# A minibinder against a bacterial acetyltransferase

The binder covers a largely hydrophobic surface of its target, a bacterial acetyltransferase. One part is a helical stretch rich in leucine and phenylalanine, with a lysine just past its end. The other is a patch of strands and loops, where a tryptophan lies among aliphatic residues and asparagines.

Target sequence: MYEFNHSHPSEVEKRESLIKEMFATVGENAWVEPPVYFSYGSNIHIGRNFYANFNLTIVDDYTVTIGDNVLIAPNVTLSVTGHPVHHELRKNGEMYSFPITIGNNVWIGSHVVINPGVTIGDNSVIGAGSVVIKDIPPNVVLLAFLAGLFAK

Starting binder, 91 residues: RRFTPEELERLKKAVFKDIERRVELSGNPNVFIDEDGNKFTKSAEMMMKVAEKVIEAVGKKEIPKLSAEEMNAFLGLHKLIERYADEIMAQ

Structure prediction before any mutation:
């Protein structure tokens, strides 16, 4: 993580090599713009053709699974860990972790936060600035596009 | 209302011309750049095939059946297809 985040932009081969070492698994043609931040890396599984822009943060105290052809815009946070909202439940440092699953062909807009336990269905686009607390069904972009055109 | 056959042909031609331009802008025949600057490793031919499939489905008011690779291409196309469709329907 430190070496990757401090590498020169011209050091393409070094960055490609470090990307394959930082995560538990990563498919072919992955690219990450530094900086990137994560708790362990060893709980992060990534498919083929992954692209993430700068300031990706992954709190991977539990499993994060990312499919093929995922695009992540700048300043996105994936957190498998949260604290109880009620203060009585927090007073002893209680935390919970639930896996995050991102499907194939998902595009995540800038400044998105994905909360613990969320599944993002295949072929979905998450609008910039969203705080995602519930699962996102697959094919949201296609269905919204068709509904818009069919209603004209 | 439905697109007429003439309107669908106009839509297809406009979209194909824009696809050619966006691949040309990348400087790489296998890279398409959408209007937000996102790059897709797709040739103009691949993008045109997906666009045609989508436009034909729109004309029939049907849901196109897209593979994972075709859906990835569609993510680069949906905004430009919608924009040209809106322009045609406003005439």
């Amino acid at each position: 993580m430190y070496e990757f985040n401090h590498s020169h932009p011209s050091e393409v081969e070094k960055r490609e090599s470090l990307i394959k070492e930082m995560f538990a698994t990563v498919g072919e043609n992955a690219w990450v713009e530094p900086p990137v931040y994560f708790s362990y890396g060893s709980n992060i599984h990534i498919g083929r053709n992954f692209y993430a822009n700068f300031n990706l943060t992954i709190v991977d105290d539990y499993t994060v699974t990312i499919g093929d052809n995922v695009l992540i815009a700048p300043n996105v946070t994936l957190s498998v860990t949260g604290h109880p909202v009620h203060h009585e439940l927090r007073k002893n440092g209680e935390m919970y972790s639930f896996p995050i699953t991102i499907g194939n062909n998902v595009w995540i807009g800038s400044h998105v936060v994905i909360n613990p336990g969320v599944t993002i269905g295949d072929n979905s686009v998450i609008g910039a600035g969203s705080v995602v607390i519930k699962d996102i069904p697959p094919n949201v972009v296609l269905l919204a596009f068709l509904a818009g055109l069919f209603a004209k | 209302r439905r697109f007429t056959p003439e309107e669908l042909e106009r839509l297809k031609k406009a979209v194909f011309k824009d696809i050619e331009r966006r691949v040309e802008l990348s400087g790489n025949p296998n890279v398409f750049i959408d209007e937000d600057g996102n790059k897709f490793t797709k040739s103009a031919e691949m993008m045109m095939k997906v666009a045609e499939k989508v436009i034909e489905a729109v004309g029939k008011k049907e849901i196109p059946k897209l593979s994972a690779e075709e859906m990835n291409a569609f993510l680069g196309l949906h905004k430009l297809i919608e924009r040209y469709a809106d322009e045609i329907m406003a005439q």

All structures and binding outcomes here come from prediction, and none has been measured. Each variant is made from the baseline, the best design up to that point, and compared with it.

## Helix 3 and the N-terminus

L75F raises predicted affinity and becomes the baseline. The leucine, in binder helix 3, contacts only target V141, while phenylalanine also reaches target W107, N123 and V125. The larger ring probably helps by bridging the helical stretch and the strand patch.

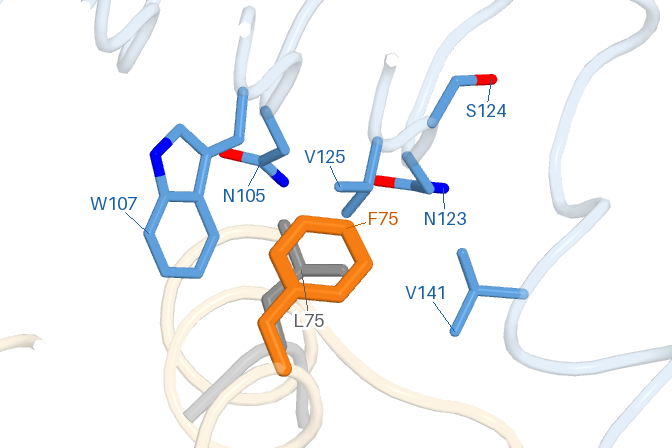
Binder L75F with target N105, W107, N123, S124, V125 and V141, showing the old side chain in gray, the new one in orange and target residues in blue. Only one of the repeated predictions is pictured each time, with dashes for its possible hydrogen bonds; a bond that most other predictions lack is treated as absent in the text.

R1Q leaves the ranking about the same and is not kept. Both arginine and glutamine at the binder's N-terminus only graze target K152, so the charge here seems to matter little.

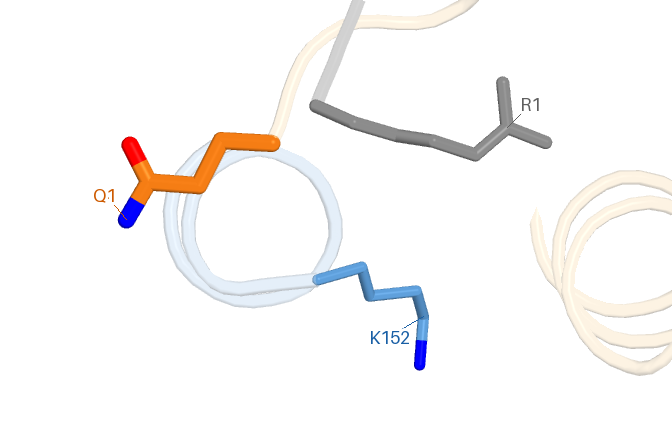
Binder R1Q beside target K152.

I81Q is disfavored by the calculation. The isoleucine in helix 3 rests against target F145, and with glutamine the binder cannot be placed reliably. A polar amide is presumably a poor partner for that hydrophobic ring.

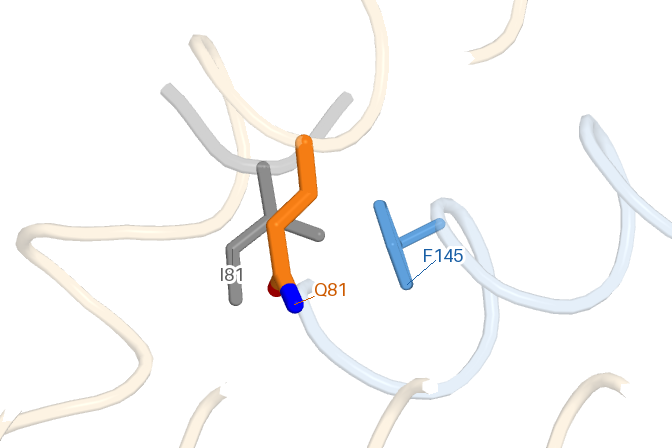
Binder I81Q beside target F145.

F74L ranks far lower. In the baseline, this helix 3 phenylalanine nestles against target V141, L142 and F145, whereas the variant has no dependable binding position. Leucine is still hydrophobic but may be too small to span these residues.

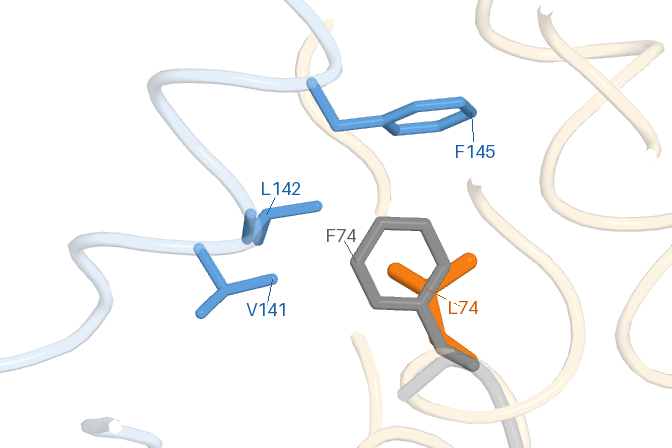
Binder F74L with target V141, L142 and F145.

F74I is predicted to diminish binding sharply, and the placement is again uncertain. Since neither aliphatic side chain stands in for phenylalanine, the site formed by target V141, L142 and F145 appears to need the ring's size or flat shape.

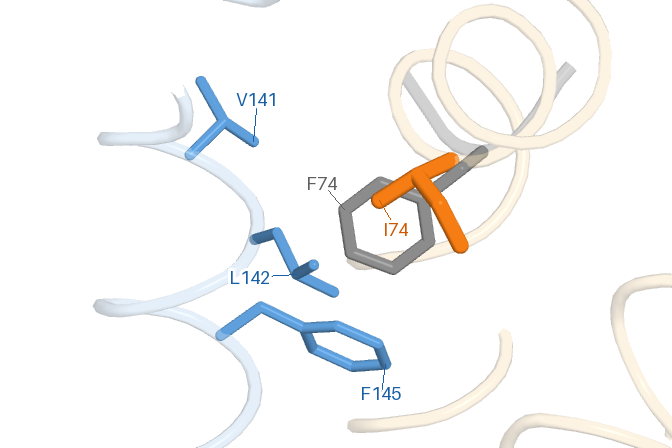
Binder F74I with target V141, L142 and F145.

## The strand patch and the binder's flanks

N72F is computed to be favorable and joins the baseline. The asparagine in helix 3 hardly reaches target L71, but phenylalanine lies against target N69, L71, N105 and W107. The gain plausibly comes from covering surface that the small polar residue leaves open.

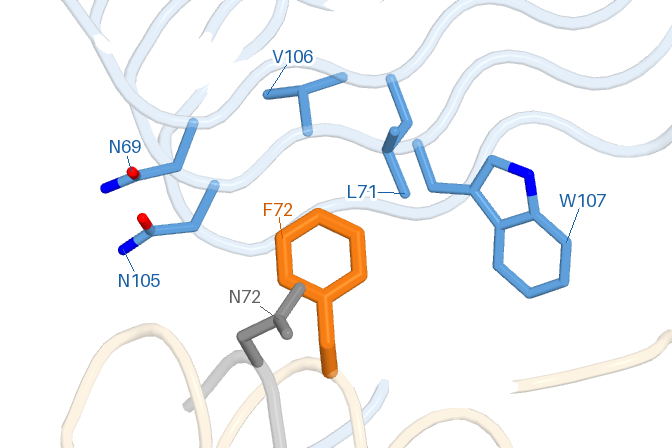
Binder N72F with target N69, L71, N105, V106 and W107.

With V58A+K61E+F72M, predicted affinity is much lower. In helix 2, alanine trades valine's contacts with target F145 and L149 for glancing ones. The glutamate at binder loop position 61 still meets target F150, while methionine at 72 retains only target L71. Reduced hydrophobic contact at two sites is a likely cause, though the effects cannot be separated.

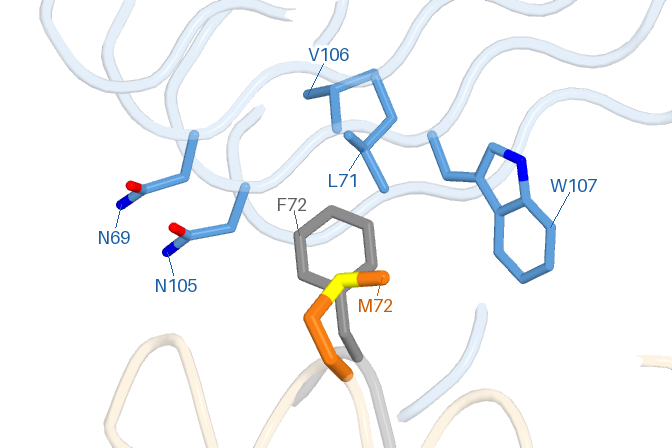
Binder F72M with target N69, L71, N105, V106 and W107.

R1Q+T41M ranks higher, and both substitutions are carried forward. Binder residue 1 makes the same backbone-to-backbone hydrogen bond with target K152 before and after, and loop residue 41 has no lasting target contact in either form. Elsewhere, binder A68 gains a contact with target N69. R1Q alone is neutral on an earlier baseline, but T41M is not tested alone, and the contacts offer no clear explanation.

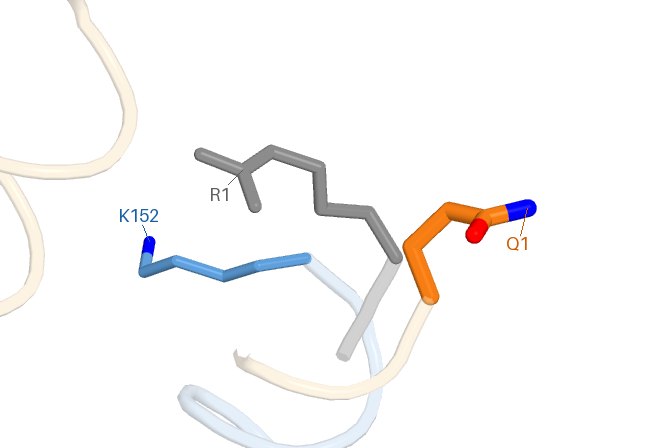
Binder R1Q with target K152.

F72Y is strongly disfavored by the calculation. In this baseline the phenylalanine touches target L71, N105 and W107, of which tyrosine keeps only L71. Binder F75 also loses contact with target S124. The added hydroxyl may be hard to accommodate, shifting the ring off the patch.

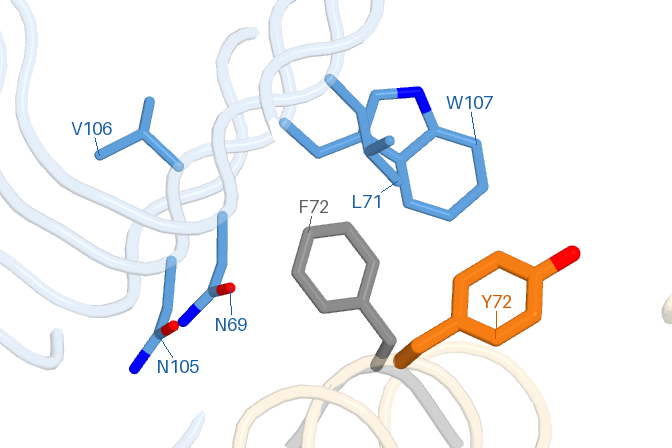
Binder F72Y with target N69, L71, N105, V106 and W107.

## Helix 2 and the following loop

P64I is computed to be highly unfavorable. The loop proline sits against target L142 and L146, and the isoleucine variant yields no trustworthy model of the complex. Because isoleucine is also nonpolar, proline's compact shape or its restraint on the backbone may be what counts.

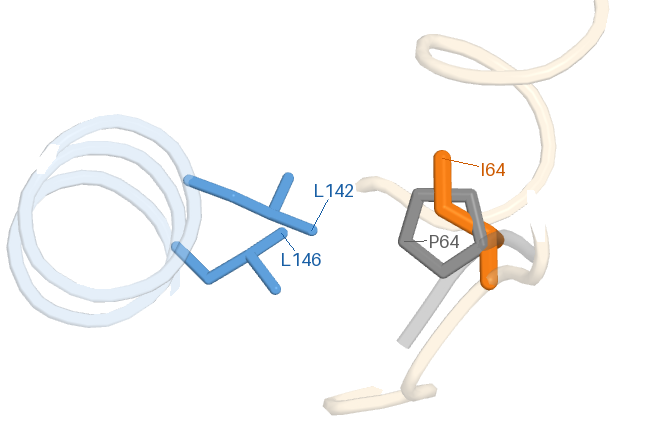
Binder P64I, overlaid on the baseline's pose, with target L142 and L146.

V54L+K61R ranks about level with the baseline, which stays as it is. Leucine in helix 2 contacts target F145 just as valine does. Arginine keeps the lysine's contact with target F150 and adds a hydrogen bond to that residue's backbone, while binder P64 loses touch with target L142. The gain and loss may offset each other.

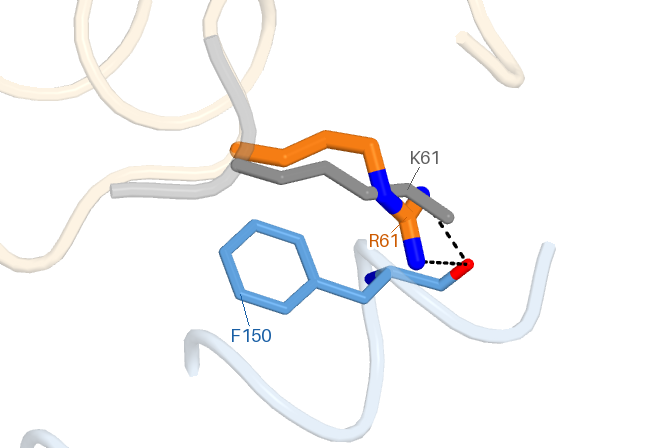
Binder K61R beside target F150.

Predicted affinity is far lower for F40Y+V58Q+A85E. In the baseline, F40 in binder strand 2 meets target W107, V58 meets target F145 and L149, and A85 in helix 3 just brushes target L149. The variant's placement is too uncertain to give new contacts. Each substitution adds polarity beside hydrophobic target residues, so any of them could contribute.

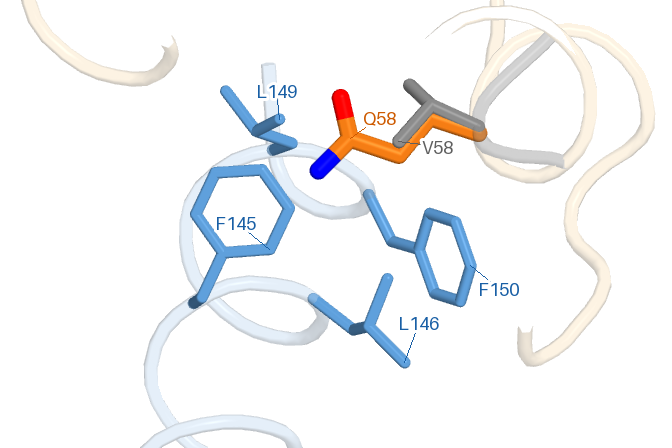
Binder V58Q, overlaid on the baseline's pose, with target F145, L146, L149 and F150.

V58E+K61R ranks much lower, and the prediction does not settle on a binding arrangement. Since K61R is tolerated alongside V54L, suspicion falls on V58E, which would put a charge where valine lies against target F145 and L149. All the variants that replace binder V58 fare poorly, although none changes it alone.

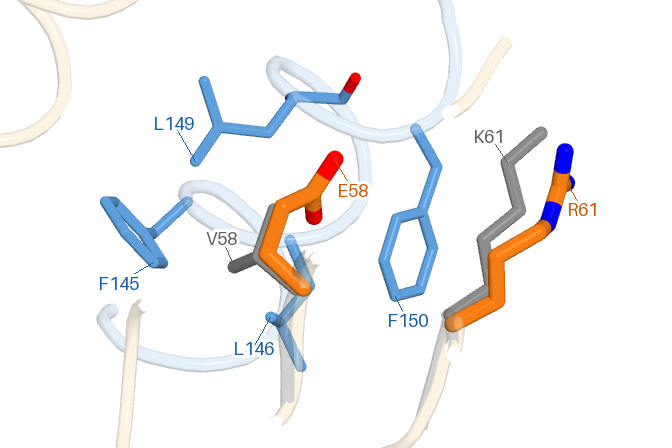
Binder V58E+K61R, overlaid on the baseline's pose, with target F145, L146, L149 and F150.

K42H+V54L+K61R is predicted to boost binding and becomes the baseline. Binder L54 again contacts target F145, and R61 again hydrogen-bonds to the backbone of target F150. Binder P64 loses target L142, and binder F75 loses target S124. Only K42H distinguishes this variant from the neutral V54L+K61R, so it appears to make the difference in this combination. Neither lysine nor histidine at that loop position holds a contact with the target, which leaves the reason unexplained.

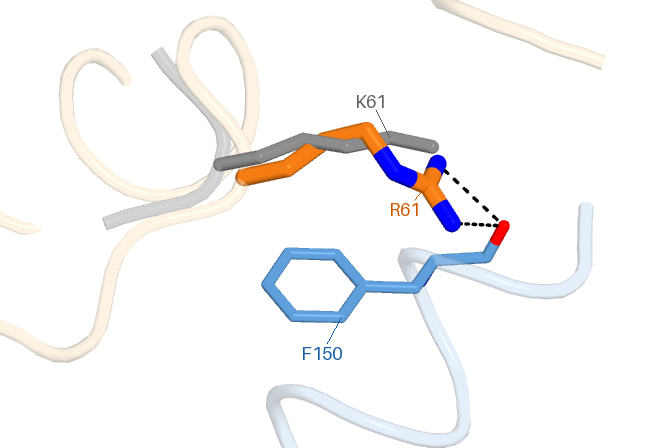
Binder K61R with target F150.

## Helix 3 over the strand patch

The calculation strongly disfavors F75M. The phenylalanine now contacts target W107, N123 and V125, and methionine keeps W107 and V125 but exchanges N123 for V141. Binder N38 also loses target W107, and binder F72 loses target N105. The rigid ring may hold its neighbors in position better than a flexible chain can.

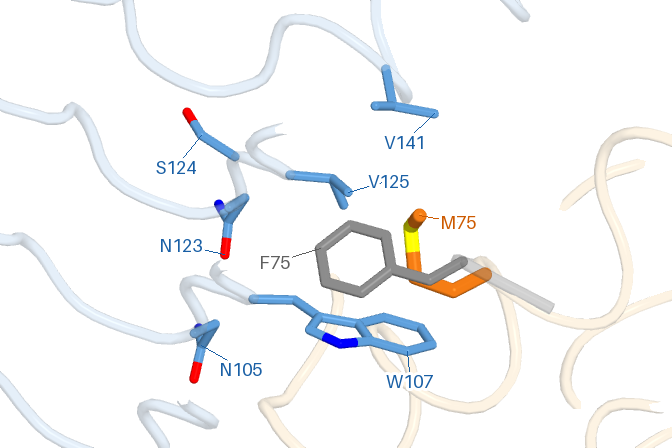
Binder F75M with target N105, W107, N123, S124, V125 and V141.

F72L lowers predicted affinity by a wide margin. Phenylalanine covers target N69, L71 and N105, whereas leucine only skims L71. Asparagine, tyrosine and leucine all rank below phenylalanine here, which suggests that the site suits a broad ring without a polar tip.

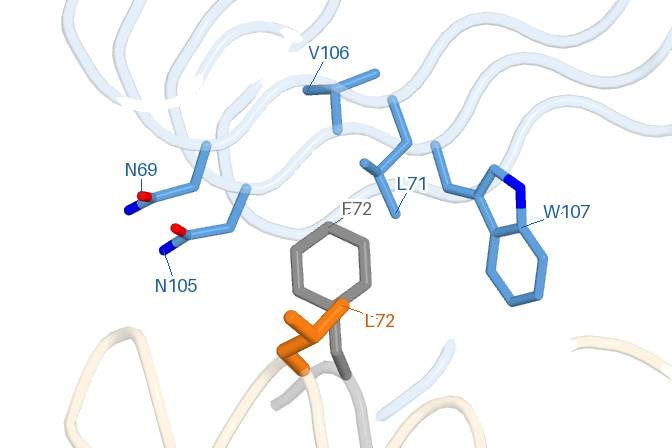
Binder F72L with target N69, L71, N105, V106 and W107.

## The whole interface

The best design carries R1Q+T41M+K42H+V54L+K61R+N72F+L75F. It ranks far higher than the starting binder, and its interface is predicted with confidence.

Final sequence: QRFTPEELERLKKAVFKDIERRVELSGNPNVFIDEDGNKFMHSAEMMMKVAEKLIEAVGKREIPKLSAEEMFAFFGLHKLIERYADEIMAQ

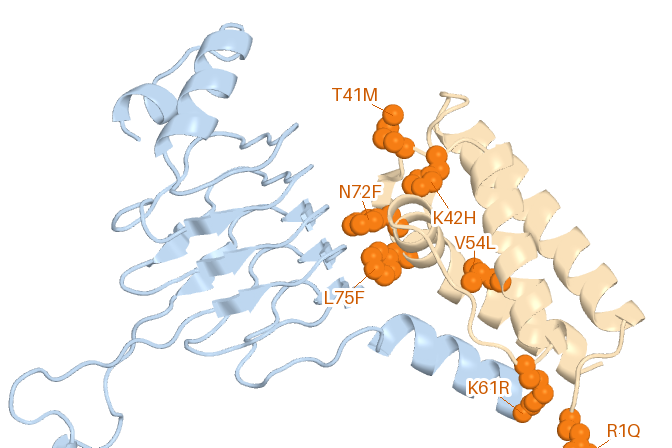
The final complex, with the target in pale blue, the binder in pale orange and the side chains that differ from the start as orange spheres.

The predictions favor a binder that presents phenylalanines at positions 72, 74 and 75 of helix 3. F72 covers target N69, L71 and N105, F75 covers target W107, N123 and V125, and F74 engages target V141, L142 and F145. Around this core, they favor hydrophobic I81 against target F145, proline at loop position 64 and, on less direct evidence, valine at 58.

There is more latitude at binder positions 54 and 61, where valine with lysine and leucine with arginine rank alike. In the final model, binder N38 and F40 also contact target W107, and binder D86 forms a salt bridge with target K152, although no variant isolates their contributions.

The changes to avoid, according to the predictions, are aliphatic replacements for the three core phenylalanines, tyrosine at 72, isoleucine in place of the loop proline, and polar or charged side chains at binder positions 58 and 81, which face the target's hydrophobic helical stretch.